# Reviewing a minibinder against a RelE/ParE family toxin

A tryptophan on one of the target's strands marks this site, with a phenylalanine-bearing helix and several lysines nearby. The target is a type II toxin-antitoxin system RelE/ParE family toxin from Bacillota, possibly a single domain of it.

Target sequence: MEYEKYKVIISEKAKNMLASNIAFIAKVSADAATKQKKAVIDGIRSLEQMPKRYPFFNEEYIPPNKYRKMFIKKWYLILYQIQEDVVYVDYILDYRKDYQWLDK

Starting design, an 83-residue minibinder: SELERERRRLLKNFLPGFQEVVKEKLQEAKGDPRLAKKYNEDYFEDLFDDLFEMLADALDALKDVRFTRAQRRRIVSEFMAQQ

Predicted complex (target, then binder):
Amino acid sequence: MEYEKYKVIISEKAKNMLASNIAFIAKVSADAATKQKKAVIDGIRSLEQMPKRYPFFNEEYIPPNKYRKMFIKKWYLILYQIQEDVVYVDYILDYRKDYQWLDK
Amino acid sequence: SELERERRRLLKNFLPGFQEVVKEKLQEAKGDPRLAKKYNEDYFEDLFDDLFEMLADALDALKDVRFTRAQRRRIVSEFMAQQ
Repeated sequence: MEYEKYKVIISEKAKNMLASNIAFIAKVSADAATKQKKAVIDGIRSLEQMPKRYPFFNEEYIPPNKYRKMFIKKWYLILYQIQEDVVYVDYILDYRKDYQWLDK
Repeated sequence: SELERERRRLLKNFLPGFQEVVKEKLQEAKGDPRLAKKYNEDYFEDLFDDLFEMLADALDALKDVRFTRAQRRRIVSEFMAQQ
């Protein structure tokens, strides 16, 4: 079933992952950190509409069809689940580094 | 100019910040052979490029600043050798 608007909940784990990335940027520029955090949050908020538009993230160690994946710019991989009218964002990953170590 | 002054300030913050990231990851890898294999020069060159591109996307002062592959490799090798 597709809803017109979904509630988006970001897990504490995902919040901590984002906070760690933003903390590095903040050491260089507080303004850049604010802008980057806003871009990620706005991208995640877009899942309030049509969150089923993005494909499943099917990797060897992940139960099939559990997580959907969304990329924000070049750097963030968002892994989320949909249950009823709620989107649960469980992971906010650095796409280039975290994704590469999954390859054998 | 004010833009050039800001650019220099941002670069002076970025390089030591990245150096600390290299140090932290290599320290973490001392107890983990899997991480020791992962955190090689290629990994840190990619990480350098990713982190700098993120900053340049957010900051006009860095938009036209480029590190060549040779410059990135030299900086990474230097920082890794310090550990």

The binder's first and third helices face the target's Phe24 and Val28, and the third also reaches the target's Trp75. All structures and binding effects here are computed, not measured, and may be mistaken. Each mutant is built on and compared with the incumbent, the best design so far.

## D50E/M54W

The outcome of D50E/M54W is a predicted loss of binding. In the binder's third helix, the longer Glu50 trades a salt bridge with the target's Arg96 for one with Lys97. Binder Trp54 keeps methionine's contact with the target's Trp75 and adds Asn21 and Tyr76. Broader contact does not help, and either change could be responsible.

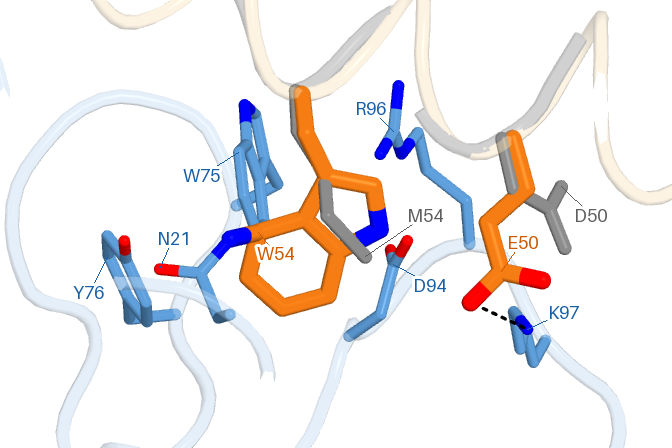
D50E/M54W near the target's Trp75, Arg96 and Lys97, with the old binder laid onto the new pose; old side chains are gray, new ones orange and target residues blue. Here and below, any dashes link polar atoms that lie close in one sampled model; the text counts only contacts that most of the models share.

## N13R

N13R versus the incumbent: the incumbent has the advantage in predicted binding. Asn13, in the binder's first helix, rests against the target's Val28 and hydrogen-bonds to its backbone. The mutant has no reliable pose. A long, charged side chain may be a poor substitute for that short-range contact.

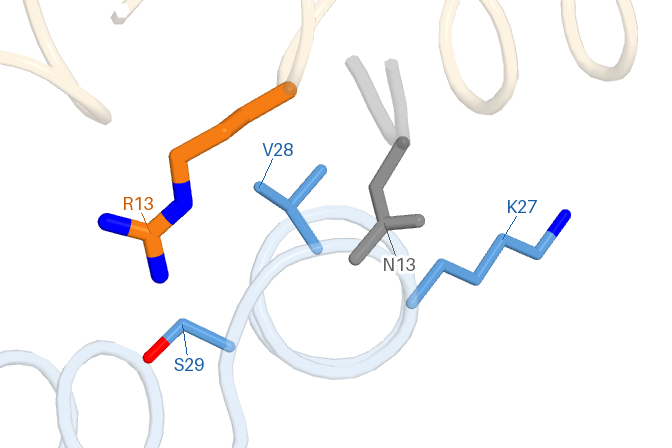
N13R beside the target's Lys27, Val28 and Ser29.

## N13K/L59Y

When N13K/L59Y is modeled, the complex is strongly destabilized. Binder position 13 again receives a long cation, while a bulky ring replaces Leu59, a binder loop residue lying against the target's Ser29 and Ala32. The mutant cannot be placed with confidence, and the two effects cannot be separated.

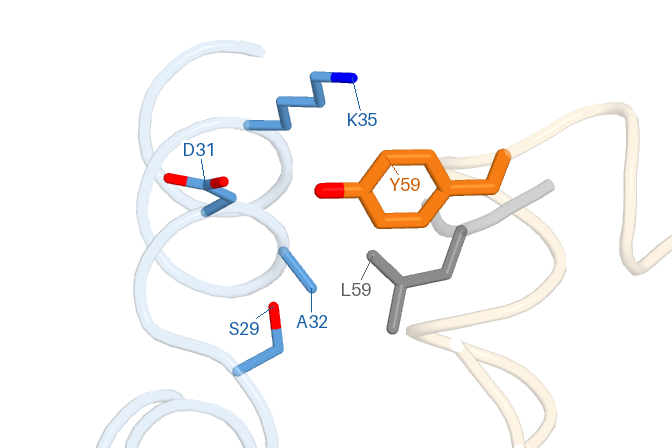
L59Y near the target's Ser29, Asp31, Ala32 and Lys35.

## L51F

The outcome of L51F is a loss of predicted binding. Leucine and phenylalanine at this third-helix position both touch the target's Phe24, and the mutant adds a salt bridge from binder Glu24 to target Lys27. The contacts do not explain the loss, though the rigid ring may fit less well.

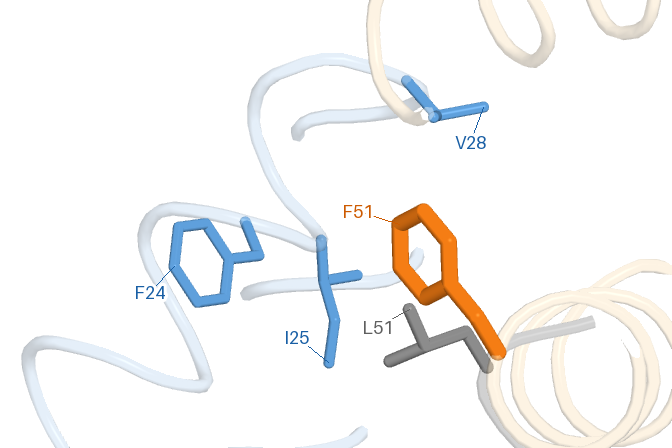
L51F facing the target's Phe24, Ile25 and Val28.

## G17R/L59K

G17R/L59K versus the incumbent: the predicted advantage goes to the mutant. Gly17, in the binder's first helix, only grazes the target's Phe24. Arginine lies along the target's Phe24, Lys27 and Val28 and hydrogen-bonds to the Lys27 backbone, using both its greasy stem and its polar tip. Binder Lys59 keeps contact with the target's Ala32 and forms a salt bridge with Asp31, despite the like charge of Lys35 nearby. Either change could contribute, and both are carried forward.

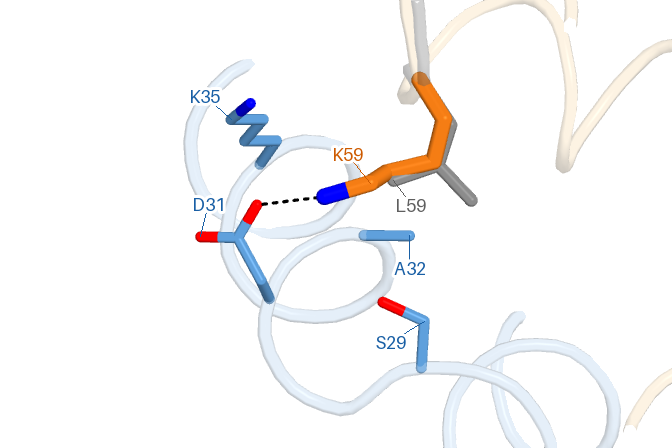
L59K near the target's Ser29, Asp31, Ala32 and Lys35.

## R17G/A56Q

When R17G/A56Q is modeled, the complex is greatly destabilized, and its pose becomes uncertain. Glycine removes the binder side chain covering the target's Phe24, Lys27 and Val28, whereas Ala56 in the binder's third helix has no lasting target contact to lose. The missing arginine is the likelier cause, but it is not isolated.

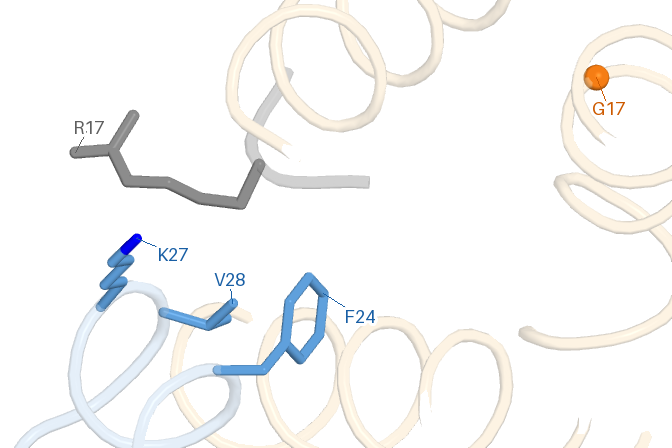
R17G by the target's Phe24, Lys27 and Val28, with the mutant laid onto the earlier design's pose.

## P16A

The outcome of P16A is a predicted gain in binding, and it joins the incumbent. Neither residue at binder position 16 makes steady contact with the target. Binder Asn13 and Arg17 even lose their hydrogen bonds to the target's backbone, so contacts do not explain the gain. Replacing proline, which lacks a backbone NH, may steady the first helix.

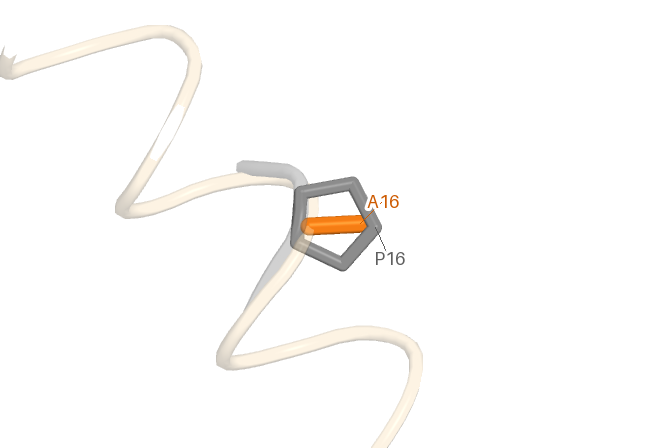
P16A, with no target residue close enough to be drawn.

## V21I

V21I versus the incumbent: predicted binding favors the incumbent. Both side chains reach from the binder's first helix to the target's Phe24, but in the mutant binder Phe18 loses touch with that ring. In this pose, the extra carbon may disturb neighboring packing.

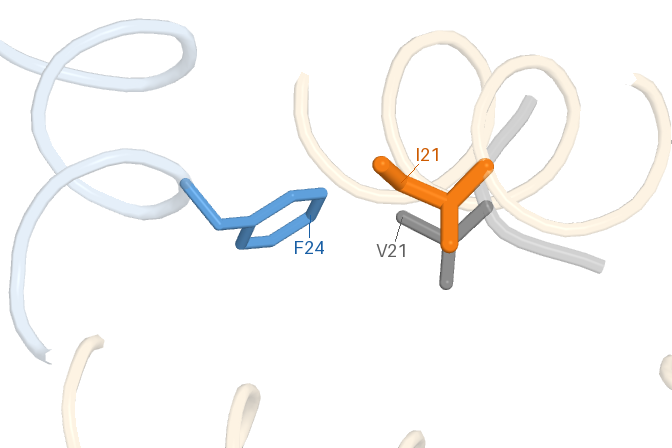
V21I against the target's Phe24.

## V21K/D57L

When V21K/D57L is modeled, the complex is sharply destabilized, with no dependable pose. Binder Lys21 puts a charge where valine meets the target's Phe24. In the binder's third helix, leucine cannot reproduce Asp57's salt bridge to the target's Lys73 or its hydrogen bond to Gln36. Either mismatch could be costly.

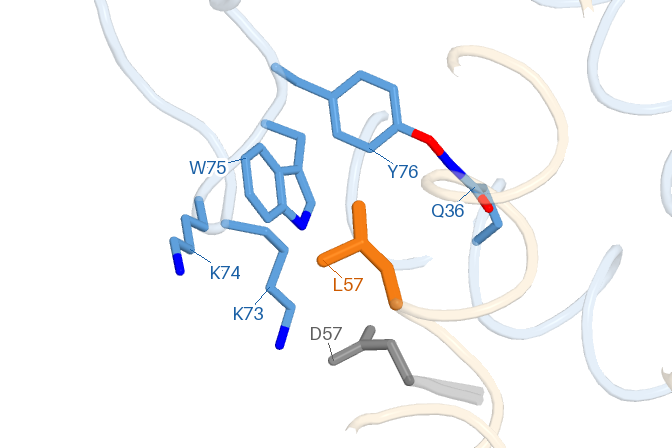
D57L near the target's Gln36, Lys73, Lys74 and Trp75.

## D57E

The outcome of D57E is a large predicted loss of binding. Glutamate keeps the salt bridge to the target's Lys73 and the contact with Trp75, but drops the hydrogen bond to Gln36. Binder Met54 also leaves that glutamine, and binder Asp50 nears the like-charged target Asp94. The longer acid seems not to fit this arrangement of the helix.

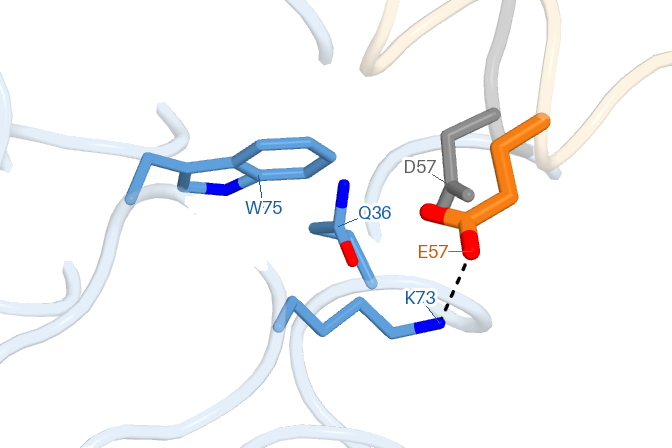
D57E among the target's Gln36, Lys73 and Trp75.

## L51V

L51V versus the incumbent: the incumbent holds a wide predicted advantage. The mutant yields no trustworthy pose. Valine is shorter than leucine and less favorable in a helix, so it may leave a gap beside the target's Phe24.

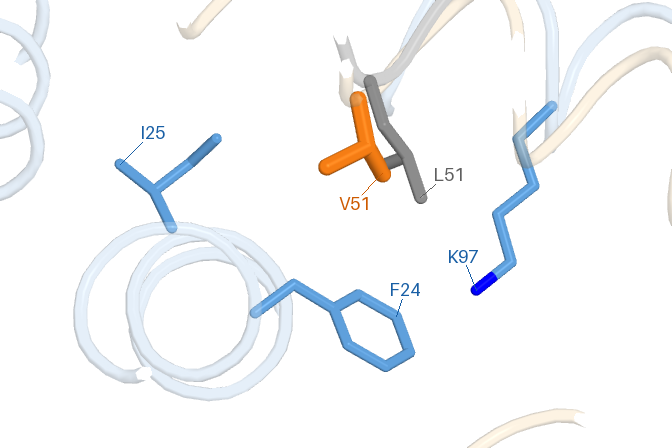
L51V near the target's Phe24, Ile25 and Lys97.

## R17Q/L51I

When R17Q/L51I is modeled, the complex is heavily destabilized. Binder Gln17 still touches the target's Phe24, Lys27 and Val28, and binder Ile51 still meets Phe24. The losses lie elsewhere: binder Phe18, Leu55 and Asp57 give up contacts with the target's Phe24, Ile25 and Gln36, respectively. Neither change is isolated, but the result fits a preference for leucine's shape at binder position 51.

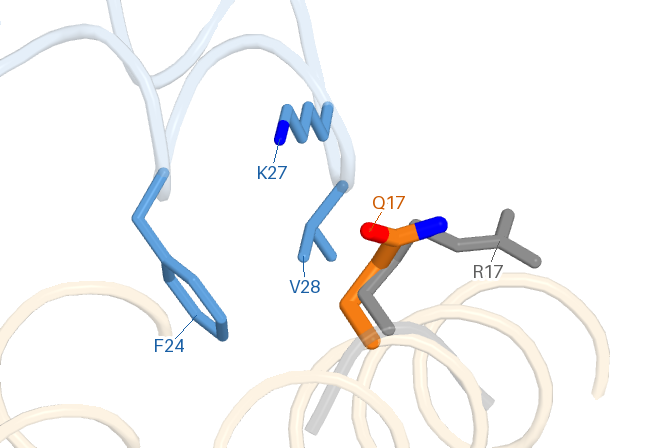
R17Q along the target's Phe24, Lys27 and Val28.

## L55A/D57E

The outcome of L55A/D57E is a gain in predicted binding, and both changes are kept. In the binder's third helix, Leu55 presses on the target's Ile25 and Val28, whereas alanine only brushes Ser29 and Ala32. The pose shifts. Binder Glu57 now hydrogen-bonds to the target's Gln36 and Lys35 backbone while retaining the Lys73 salt bridge. Binder Phe14 and Arg17 leave the target's Phe24, with the former meeting Val28 and the latter regaining its Lys27 backbone bond.

D57E alone fares badly on the same incumbent, so L55A makes the difference, perhaps by letting the helix settle where glutamate fits. L55A by itself is untested.

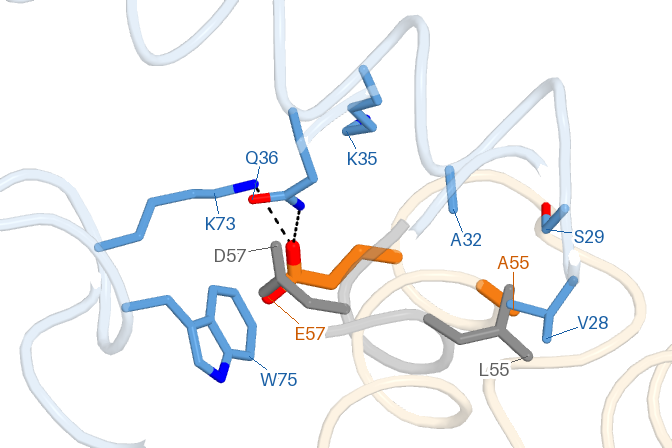
L55A/D57E near the target's Val28, Ala32, Lys35, Gln36, Lys73 and Trp75.

## V21I on the shifted pose

V21I versus the incumbent: a tie in predicted binding, so valine stays. Either residue touches the target's Phe24 and Lys27. Binder Phe18 is already off the target's Phe24, which may be why isoleucine no longer carries a cost.

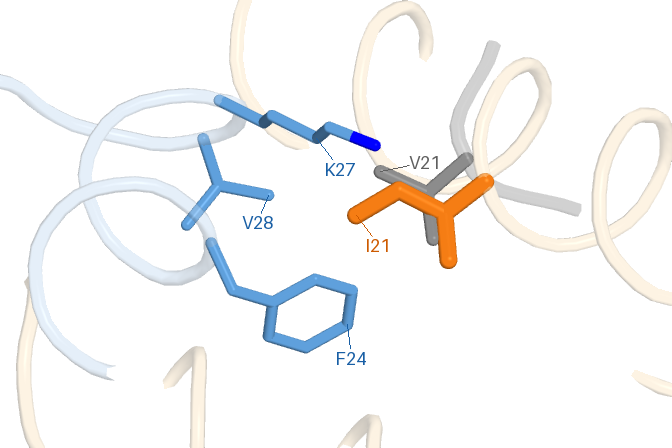
V21I by the target's Phe24, Lys27 and Val28.

## F14L

When F14L is modeled, the complex is destabilized. Phe14, in the binder's first helix, sits against the target's Val28, which leucine scarcely reaches. Binder Val21 also loses contact with the target's Lys27. The ring's reach probably helps seat this helix.

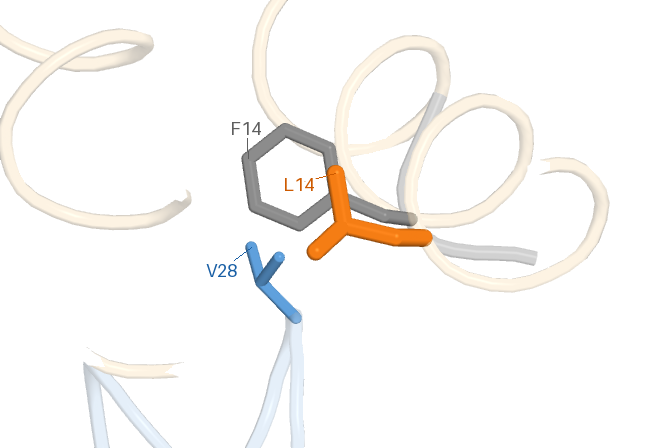
F14L opposite the target's Val28.

## E53W/A58H

The outcome of E53W/A58H, both in the binder's third helix, is a steep predicted loss of binding. Binder Trp53 still touches the target's Trp75 but forfeits glutamate's salt bridge with Lys74. Binder His58 keeps the target's Lys35 and loses Asp31. Binder Glu57 also loses its hydrogen bonds, suggesting that one or both bulky rings displace the helix.

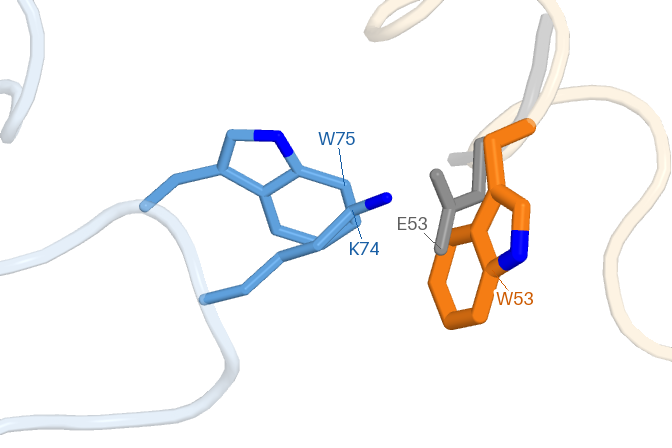
E53W beside the target's Lys74 and Trp75.

## F14V/D46E

F14V/D46E versus the incumbent: the incumbent is far ahead in predicted binding. Valine shortens the binder side chain that meets the target's Val28, and glutamate lengthens the third-helix acid paired with the target's Lys97. No convincing pose emerges. F14L makes the valine a suspect, but D46E may contribute.

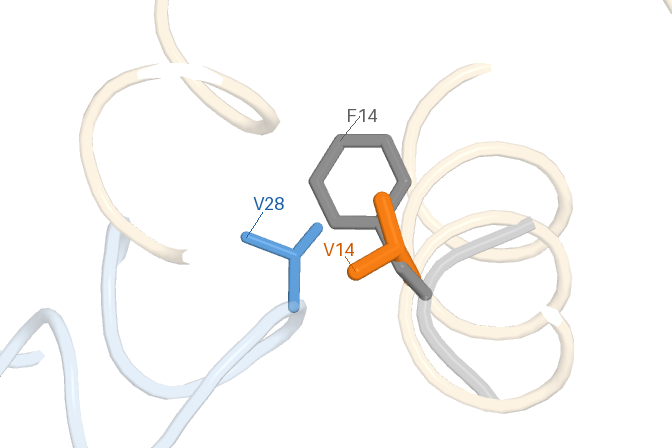
F14V near the target's Val28, with the mutant laid onto the earlier design's pose.

## Y43K/L47R

When Y43K/L47R is modeled, the complex is severely destabilized and the pose shifts. In the binder's third helix, Leu47 lies against the target's Phe24 and Tyr99; arginine instead hydrogen-bonds to Tyr99 and touches Leu102. Binder Tyr43 only skims the target's Asp98, while lysine reaches Trp101. Binder Lys25 leaves the target's Phe24, and binder Asp50 and Glu57 lose hydrogen bonds. Charging a hydrophobic contact is a plausible cause, though the changes are not separated.

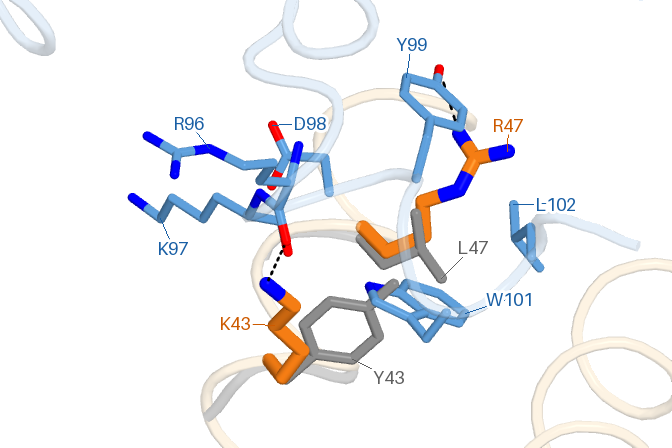
Y43K/L47R near the target's Tyr99, Trp101 and Leu102, with the old binder laid onto the new pose.

## The resulting design

The best design overall carries P16A/G17R/L55A/D57E/L59K. It is predicted to bind far better than the start, and its interface is modeled with confidence.

Final sequence: SELERERRRLLKNFLARFQEVVKEKLQEAKGDPRLAKKYNEDYFEDLFDDLFEMAAEAKDALKDVRFTRAQRRRIVSEFMAQQ

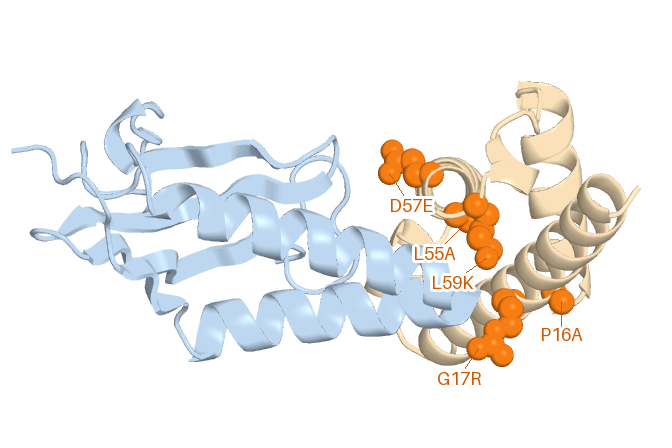
The whole final complex, with the target pale blue, the binder pale orange and side chains that differ from the start as orange spheres.

## What this target wants

The predictions favor closely fitted hydrophobic cover over the target's Phe24, Ile25 and Val28. On the binder, that means leucine at 51 and 47, an aromatic ring at 14, and valine at 21, where isoleucine is at best neutral. Binder Met54 spans the target's Ile25, Gln36 and Trp75.

Around this core, the favored design matches charges. Binder acids at 46, 50, 53 and 57 pair with the target's Lys97, Arg96, Lys74 and Lys73, respectively. Binder Arg17 reaches the target's Lys27 backbone and binder Lys59 pairs with the target's Asp31, although their benefit is shown only jointly. Alanine is preferred to proline at binder position 16, and glutamate at 57 is favored only alongside alanine at 55.

The predictions argue against shrinking binder Phe14, reshaping Leu51 or putting a long cation at 13. Paired changes also caution against charges at binder positions 21 and 47 and bulky rings at 53, 54, 58 and 59. Fit matters more in these models than added contact, and a substitution is worth reassessing whenever the pose moves.